Interviewer: The target is PRTRC system protein C from Marinobacterium: MNRIFAIGTLTEIPDPAPLGSLQDAYELLAQRFPQIRHSAVFESDAVAVDESTVRYTIPLPVMKTNG

The starting antibody Fv, numbered sequentially along each chain, is: VH: QVQLVQSGAEVKKPGSSVKVSCKASGGNFGEYYISWVRQAPGQGLEWMGWIFPMFSTTNYAQKFQGRVIITADESSNTAYMELNSLKSEDTAVYYCAKHESEFDEDGKLYNLFVMHIWGQGTMVTVSS VL: DIVLTQTPLSLPVSLGDQASISCRSSQSLSGFPGYRPLHWYLQKPGQSPKLLIYKDSIRESGVPDRFSGSGSGTDFTLKISRVEAEDLGVYFCSQGHIFRPITFGAGTKLELK

In silico complex, binder last:
Amino acid sequence: MNRIFAIGTLTEIPDPAPLGSLQDAYELLAQRFPQIRHSAVFESDAVAVDESTVRYTIPLPVMKTNG
Amino acid sequence: QVQLVQSGAEVKKPGSSVKVSCKASGGNFGEYYISWVRQAPGQGLEWMGWIFPMFSTTNYAQKFQGRVIITADESSNTAYMELNSLKSEDTAVYYCAKHESEFDEDGKLYNLFVMHIWGQGTMVTVSS
Amino acid sequence: DIVLTQTPLSLPVSLGDQASISCRSSQSLSGFPGYRPLHWYLQKPGQSPKLLIYKDSIRESGVPDRFSGSGSGTDFTLKISRVEAEDLGVYFCSQGHIFRPITFGAGTKLELK
Repeated sequence: MNRIFAIGTLTEIPDPAPLGSLQDAYELLAQRFPQIRHSAVFESDAVAVDESTVRYTIPLPVMKTNG
Repeated sequence: QVQLVQSGAEVKKPGSSVKVSCKASGGNFGEYYISWVRQAPGQGLEWMGWIFPMFSTTNYAQKFQGRVIITADESSNTAYMELNSLKSEDTAVYYCAKHESEFDEDGKLYNLFVMHIWGQGTMVTVSS
Repeated sequence: DIVLTQTPLSLPVSLGDQASISCRSSQSLSGFPGYRPLHWYLQKPGQSPKLLIYKDSIRESGVPDRFSGSGSGTDFTLKISRVEAEDLGVYFCSQGHIFRPITFGAGTKLELK
């Protein structure tokens, strides 16, 4: 089963760690999208895209203007 | 507008390797997919694989699995396709191409797996 | 792999003729999760392929309105209402999805009689 990730408007980020765990993939994603470190991803979050691919959606935090 | 410029033509001996470069100008290089497609003389188009440069994640056509290596260098906005153990049947024009994406009704961006921007092609001739 | 079968493989025409090219997929491209659009390319002699129609029926920028695409599921058609000399070349249909091979039809050569 192949994994893809959705972060913000990007819905088809291919798995950066196809031989690793979901947590391995999450850590690599967080290096490029550090804002996701406030989120979590779980195996139960998988949504089928097709018969061989699942998508995990990682929510982004709401951005606020610092005063 | 994104443009893709490929390295020049190559003549190779059987059993050797070739590495073709594809330099992108414009766009967010790490965030779009690049495919490699080849065309033997007088033949159709044959997809070899794609890369997502941000993570160097690749997907190869089964025919080329084990012989092709697609890489990318974000610092130079350049993708590479290396084909090993060349045979005369590998004589072809090799293209790189950028995929296009589209926003859906919910404002989410989806890859259409359509090659919108193509490089000019690189002729690779494999002969004794 | 999804096989795309183009017919005809060679289409001789006179300038001004209407031309029609068929692309049939081995599986429905309207499959349940996700939409798998069908695309058309034109390759003129000595040139890179050029996107003509994407998502079944949408013309790429700069493509004349004499080109139209239609179809769904497994059966897709490209039509040229009045063939001009600049339309001659090889037409390819194509499909793809993230972990499925991108595939092309074998091509249809549009050529003068």

Designer: All structures and outcomes here are a structural model's predictions, plausible but not measured.

Interviewer: What comes of heavy-chain M to Q at position 54 with light-chain H to R at position 97?

Designer: Predicted affinity decreases. In CDR-H2, Q54 still holds target R32 but loses methionine's contact with F33, perhaps because an amide suits that ring less. In CDR-L3, R97 turns a hydrogen bond with target D50 into a salt bridge, yet the pair falls short.

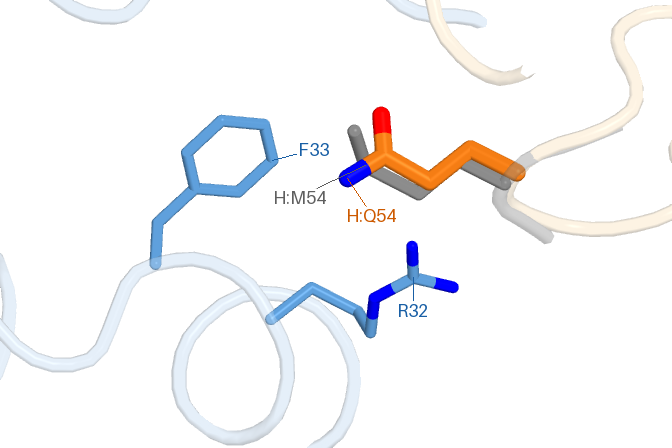
Heavy-chain M54Q beside target R32 and F33, with the old side chain gray, the new orange and the target blue. Here and below, any dashes link polar atoms that lie close in one sampled model; the description keeps to bonds found in a majority of the models.

Interviewer: And heavy-chain F to Y at position 55 with light-chain F to L at position 99?

Designer: They are predicted to weaken binding greatly, leaving no reliable pose. In the parent sequence, CDR-H2's F55 nestles among target I13, P16, L29, R32 and F33, while CDR-L3's F99 covers target N2, I4 and T53. Disturbing both patches may be too much.

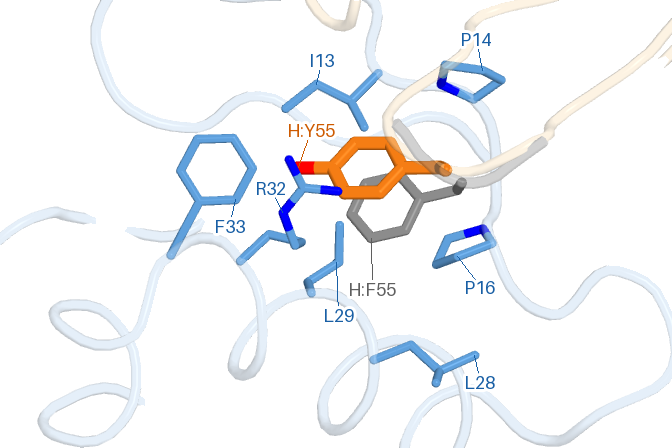
Heavy-chain F55Y overlaid on the parent's pose, near target I13, P16, L29 and F33.

Interviewer: Take heavy-chain F to S at position 55 and L to M at 109, plus light-chain F to I at 99.

Designer: Predicted affinity decreases sharply, and the model cannot place this variant confidently. Both rings are gone, probably leaving nonpolar target surface poorly covered. Position 109, in CDR-H3, binds through its backbone in the parent, so methionine's role is unclear.

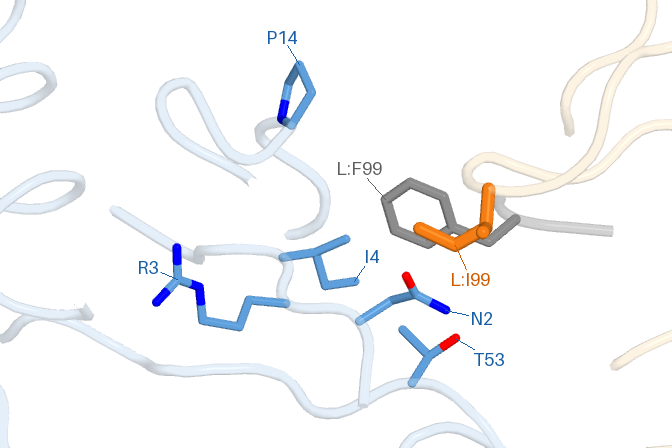
Light-chain F99I with target N2, I4 and T53.

Interviewer: What about heavy-chain E to H at position 31 and K to H at 108?

Designer: This pair is predicted to weaken binding. CDR-H1's position 31 still touches target L10. In CDR-H3, H108 stays against target T11 but loses lysine's hydrogen bond to the G8 backbone, plausibly for lack of reach.

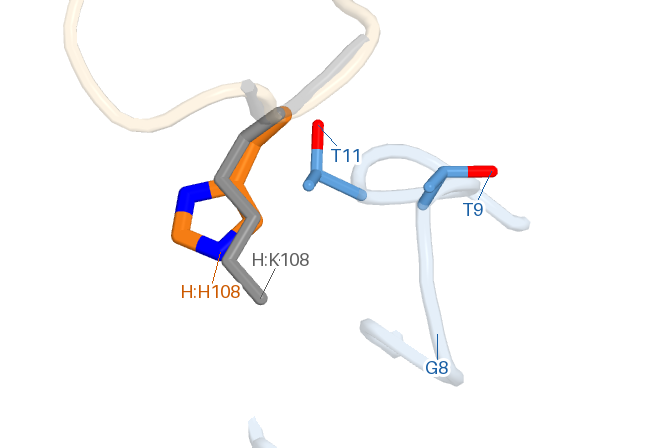
Heavy-chain K108H with target G8, T9 and T11.

Interviewer: Suppose the heavy chain takes Y to F at position 33, F to Y at 55 and F to M at 113.

Designer: Predicted affinity decreases. Without its hydroxyl, CDR-H1's position 33 cannot hydrogen-bond to the target's E12 backbone, and heavy-chain K108 also loses its bond to G8. Y55 fits here, bonding to the target's L29 backbone while leaving F33. M113 gives up only a marginal contact.

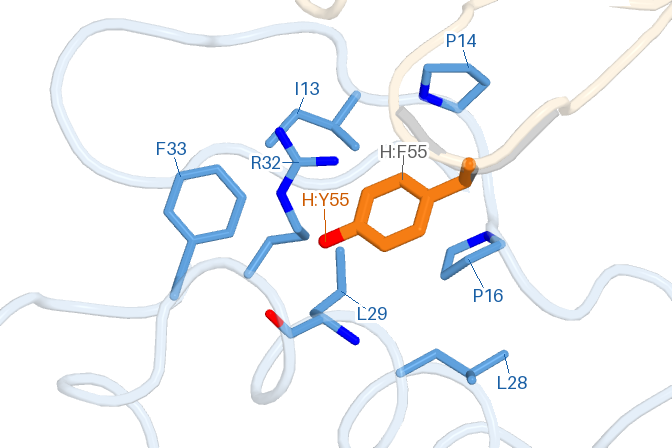
Heavy-chain F55Y among target I13, P16, L28, L29 and R32.

Interviewer: How about heavy-chain F to P at position 52 and T to Y at 57, with light-chain R to W at 100?

Designer: The variant is predicted to weaken binding severely, with no dependable pose. The parent's F52 and T57, both in CDR-H2, rest on target P14, and T57 bonds to the D15 backbone. Proline may distort that loop, while tryptophan cannot replace R100's salt bridge with target E51.

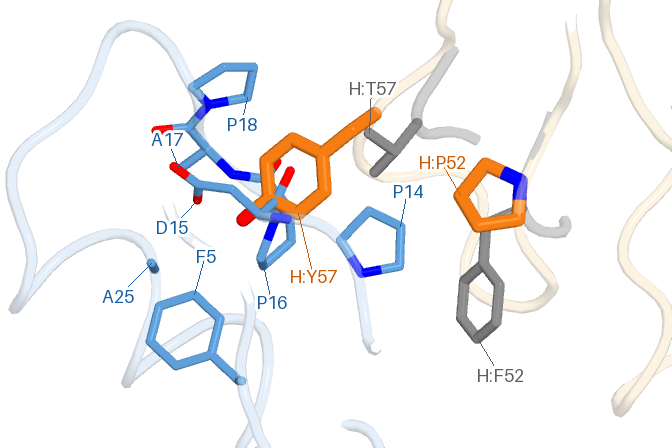
Heavy-chain T57Y and F52P overlaid on the parent's pose, near target P14, D15 and P16.

Interviewer: And heavy-chain L to I at position 109 with light-chain P to K at 33?

Designer: Predicted affinity increases, and both swaps enter the parent sequence. I109 keeps the backbone hydrogen bonds with target T9 and T11 and adds packing against T9. Beta-branched side chains favor extended backbones, which may suit this strand-like pairing. In CDR-L1, K33 gives up proline's contacts with target V49 and D50, so its contribution is unexplained.

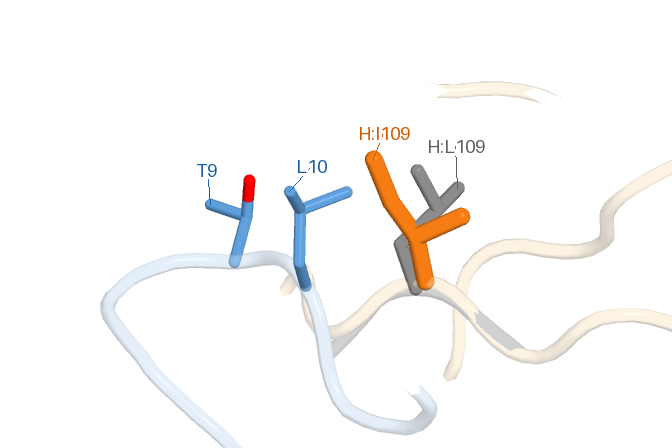
Heavy-chain L109I beside target T9 and L10.

Interviewer: What follows from heavy-chain Y to T at position 110 with light-chain Y to R at 35?

Designer: Together they are predicted to weaken binding. In CDR-H3, a ring lying on target T11 and E12 is traded for a hydrogen bond to T11. CDR-L1's previously unengaged position 35 gains a salt bridge with target E12, but nearby target R55 may repel it.

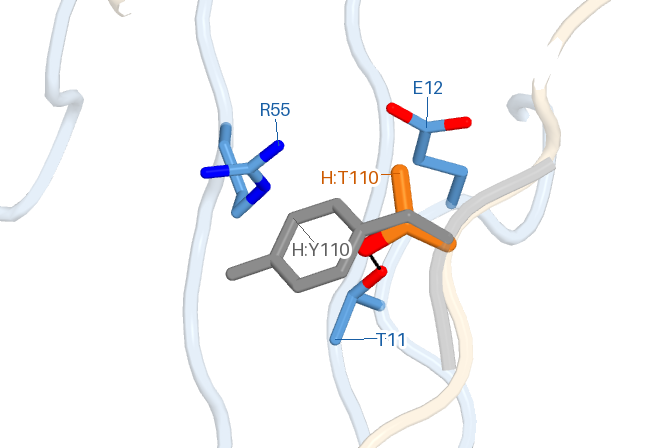
Heavy-chain Y110T with target T11, E12 and R55.

Interviewer: And heavy-chain Y to R at position 110 with N to I at 111?

Designer: Predicted affinity decreases. R110 only grazes target T11 and E12, although I111 keeps the backbone bond to E12 and packs there. Heavy-chain W50 loses target P14 and light-chain H97 loses D50, suggesting a wider disturbance.

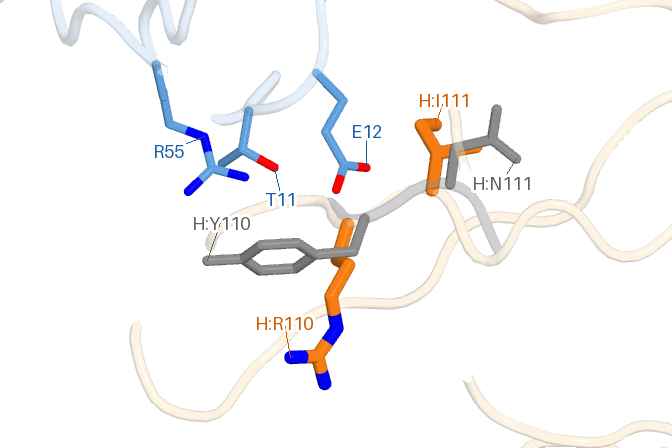
Heavy-chain Y110R and N111I near target T11, E12 and R55.

Interviewer: Consider heavy-chain Y to H at position 33, with light-chain F to W at 32 and F to Y at 99.

Designer: That combination is predicted to weaken binding. Y99 adds hydrogen bonds to the target backbone at R3 and D15. However, heavy-chain H33 loses the bond to target E12, light-chain W32 leaves target V49, and light-chain H97 releases D50. These losses may outweigh the new bonds.

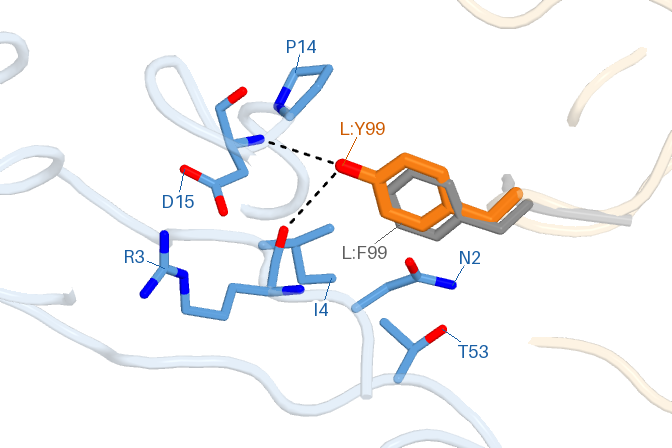
Light-chain F99Y with target R3, I4, D15 and T53.

Interviewer: What about heavy-chain T to S at position 57, Y to F at 110 and N to R at 111?

Designer: Predicted affinity decreases, and the pose moves. S57 loses the bond to target D15, F110 merely brushes E12, and R111 loses the backbone bond to E12. Heavy-chain K108 also lets go of target G8 and T11. With so much rearranged, no single swap can be blamed.

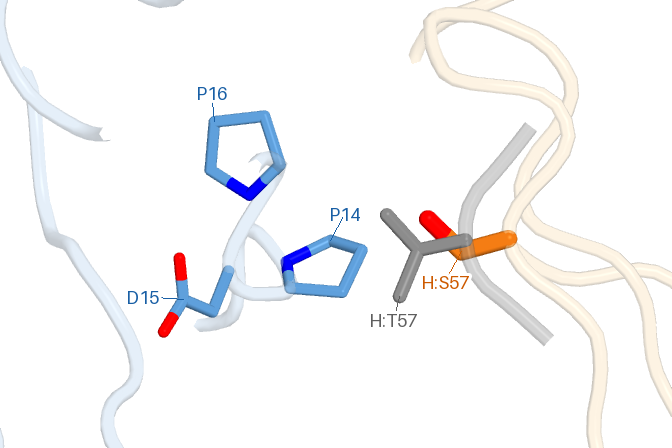
Heavy-chain T57S beside target P14, D15 and P16.

Interviewer: And heavy-chain Y to I at position 33 with F to E at 55?

Designer: A large decrease in predicted affinity follows, with no trustworthy pose. Isoleucine cannot make tyrosine's hydrogen bond to target E12, and glutamate would bring charge into a mostly nonpolar patch, which is probably costly.

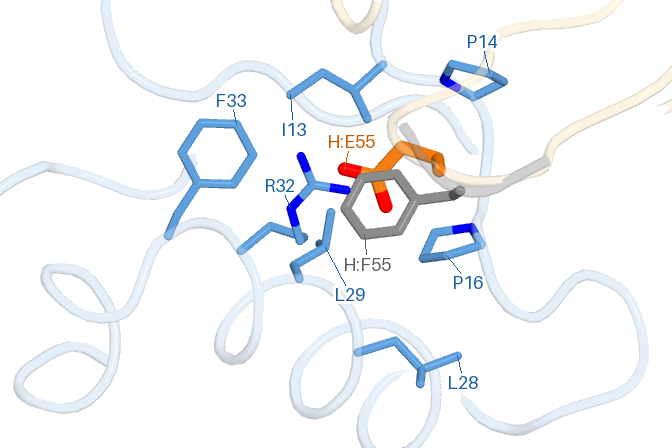
Heavy-chain F55E overlaid on the parent's pose, near target I13, P16, L29 and F33.

Interviewer: Take heavy-chain F to V at position 55 and Y to W at 110, with light-chain F to Y at 99.

Designer: These are predicted to strengthen binding, and all three join the parent sequence. V55 leaves the target's helix around L29 and R32 but fits against I13, P14 and P16. Its neighbors M54 and T57 gain packing on target L10 and D15, perhaps because the loop settles closer. W110 spans target T11 and R55. Y99 keeps phenylalanine's contacts, reaches target P14 and bonds to the R3 and D15 backbones.

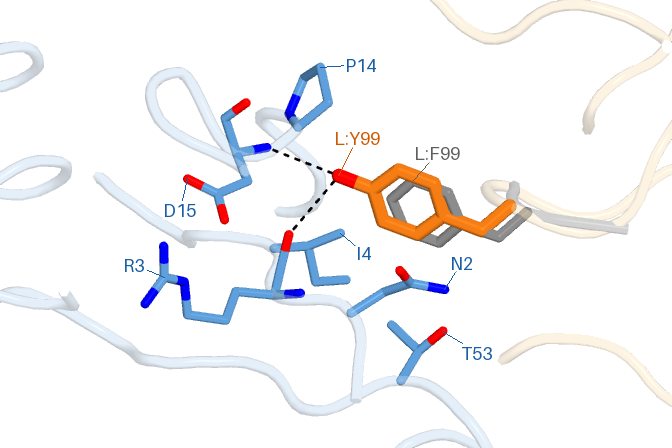
Light-chain F99Y among target N2, R3, I4, P14, D15 and T53.

Interviewer: What happens with heavy-chain V to F at position 55 and light-chain Y to F at 99?

Designer: Predicted affinity decreases. F55 regains the target's helix, but the added contacts of heavy-chain M54 and T57 vanish, as do the hydroxyl's bonds at light-chain 99. Since W110 remains, V55, Y99 or both appear to matter.

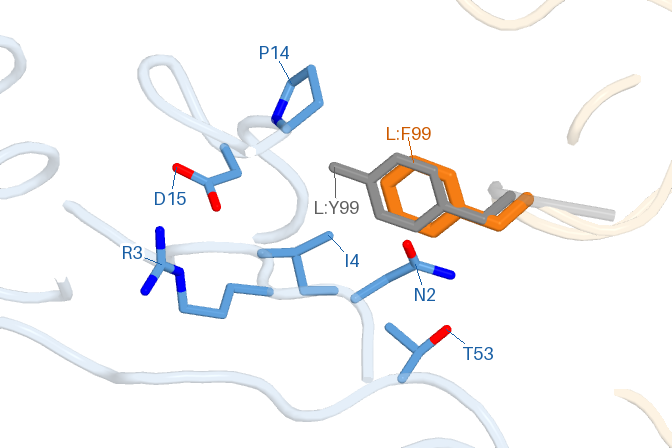
Light-chain Y99F with target R3, I4, P14 and D15.

Interviewer: And heavy-chain W to T at position 110 with light-chain Y to R at 35?

Designer: Predicted affinity is essentially unchanged, so the parent sequence stays. T110 hardly reaches target T11 and E12. Salt bridges from light-chain R35 to target E12 and light-chain R100 to E51 may compensate, despite R35 lying near target R55. A ring at 110 therefore seems dispensable here.

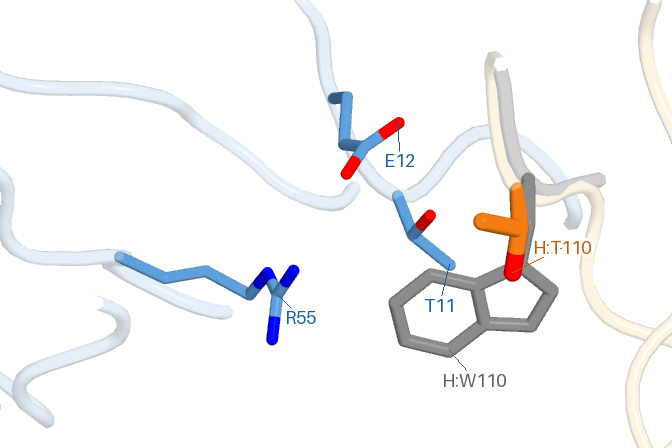
Heavy-chain W110T near target T11, E12 and R55.

Interviewer: How about heavy-chain V to P at position 55, T to Y at 57 and I to T at 109?

Designer: They are predicted to weaken binding drastically, and no convincing pose emerges. Proline and bulky tyrosine may disrupt CDR-H2's fit along target I13 to P16, while threonine offers less nonpolar surface to target T9 and L10.

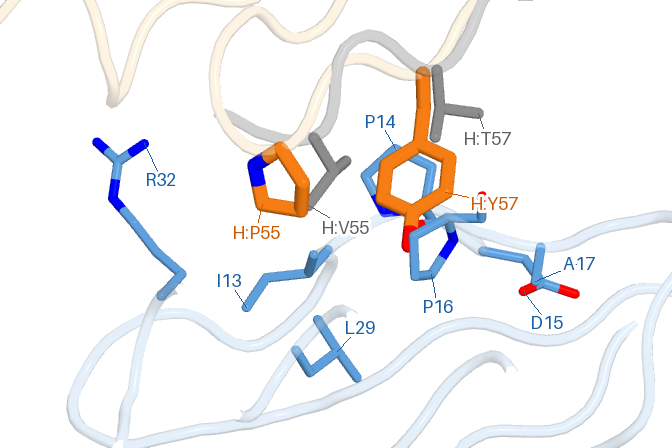
Heavy-chain T57Y and V55P overlaid on the parent's pose, near target I13, P14, D15 and P16.

Interviewer: Which design comes out best?

Designer: The one carrying heavy-chain V55, I109 and W110 with light-chain K33 and Y99. Its predicted affinity is far above the start's, and its modelled interface is confident: VH: QVQLVQSGAEVKKPGSSVKVSCKASGGNFGEYYISWVRQAPGQGLEWMGWIFPMVSTTNYAQKFQGRVIITADESSNTAYMELNSLKSEDTAVYYCAKHESEFDEDGKIWNLFVMHIWGQGTMVTVSS VL: DIVLTQTPLSLPVSLGDQASISCRSSQSLSGFKGYRPLHWYLQKPGQSPKLLIYKDSIRESGVPDRFSGSGSGTDFTLKISRVEAEDLGVYFCSQGHIYRPITFGAGTKLELK

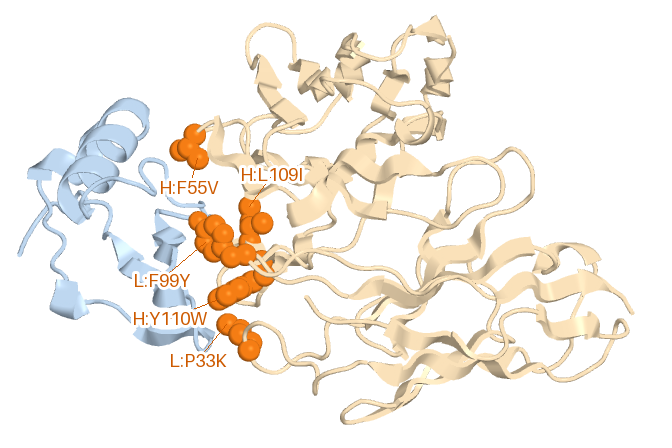
The final complex, target pale blue and binder pale orange, with changed side chains as orange spheres.

Interviewer: What does this target want from a binder?

Designer: The predictions favor gripping its G8 to P16 loop by the backbone. On the heavy chain, that means long K108, branched nonpolar I109, the main chain at 111, and hydroxyls on Y33 and T57. They also favor nonpolar cover around target I13 to P16, from heavy-chain W50, F52 and a compact V55, with M54 and E74 holding target R32. On the light chain, they favor Y99 bridging target R3 and D15, and H97 bonding to D50. Heavy-chain 110 appears more negotiable.

Although the swaps come in groups, the predictions argue against proline in CDR-H2, serine or glutamate at heavy-chain 55, bulk at 57, losing tyrosine at heavy-chain 33, and removing the ring at light-chain 99.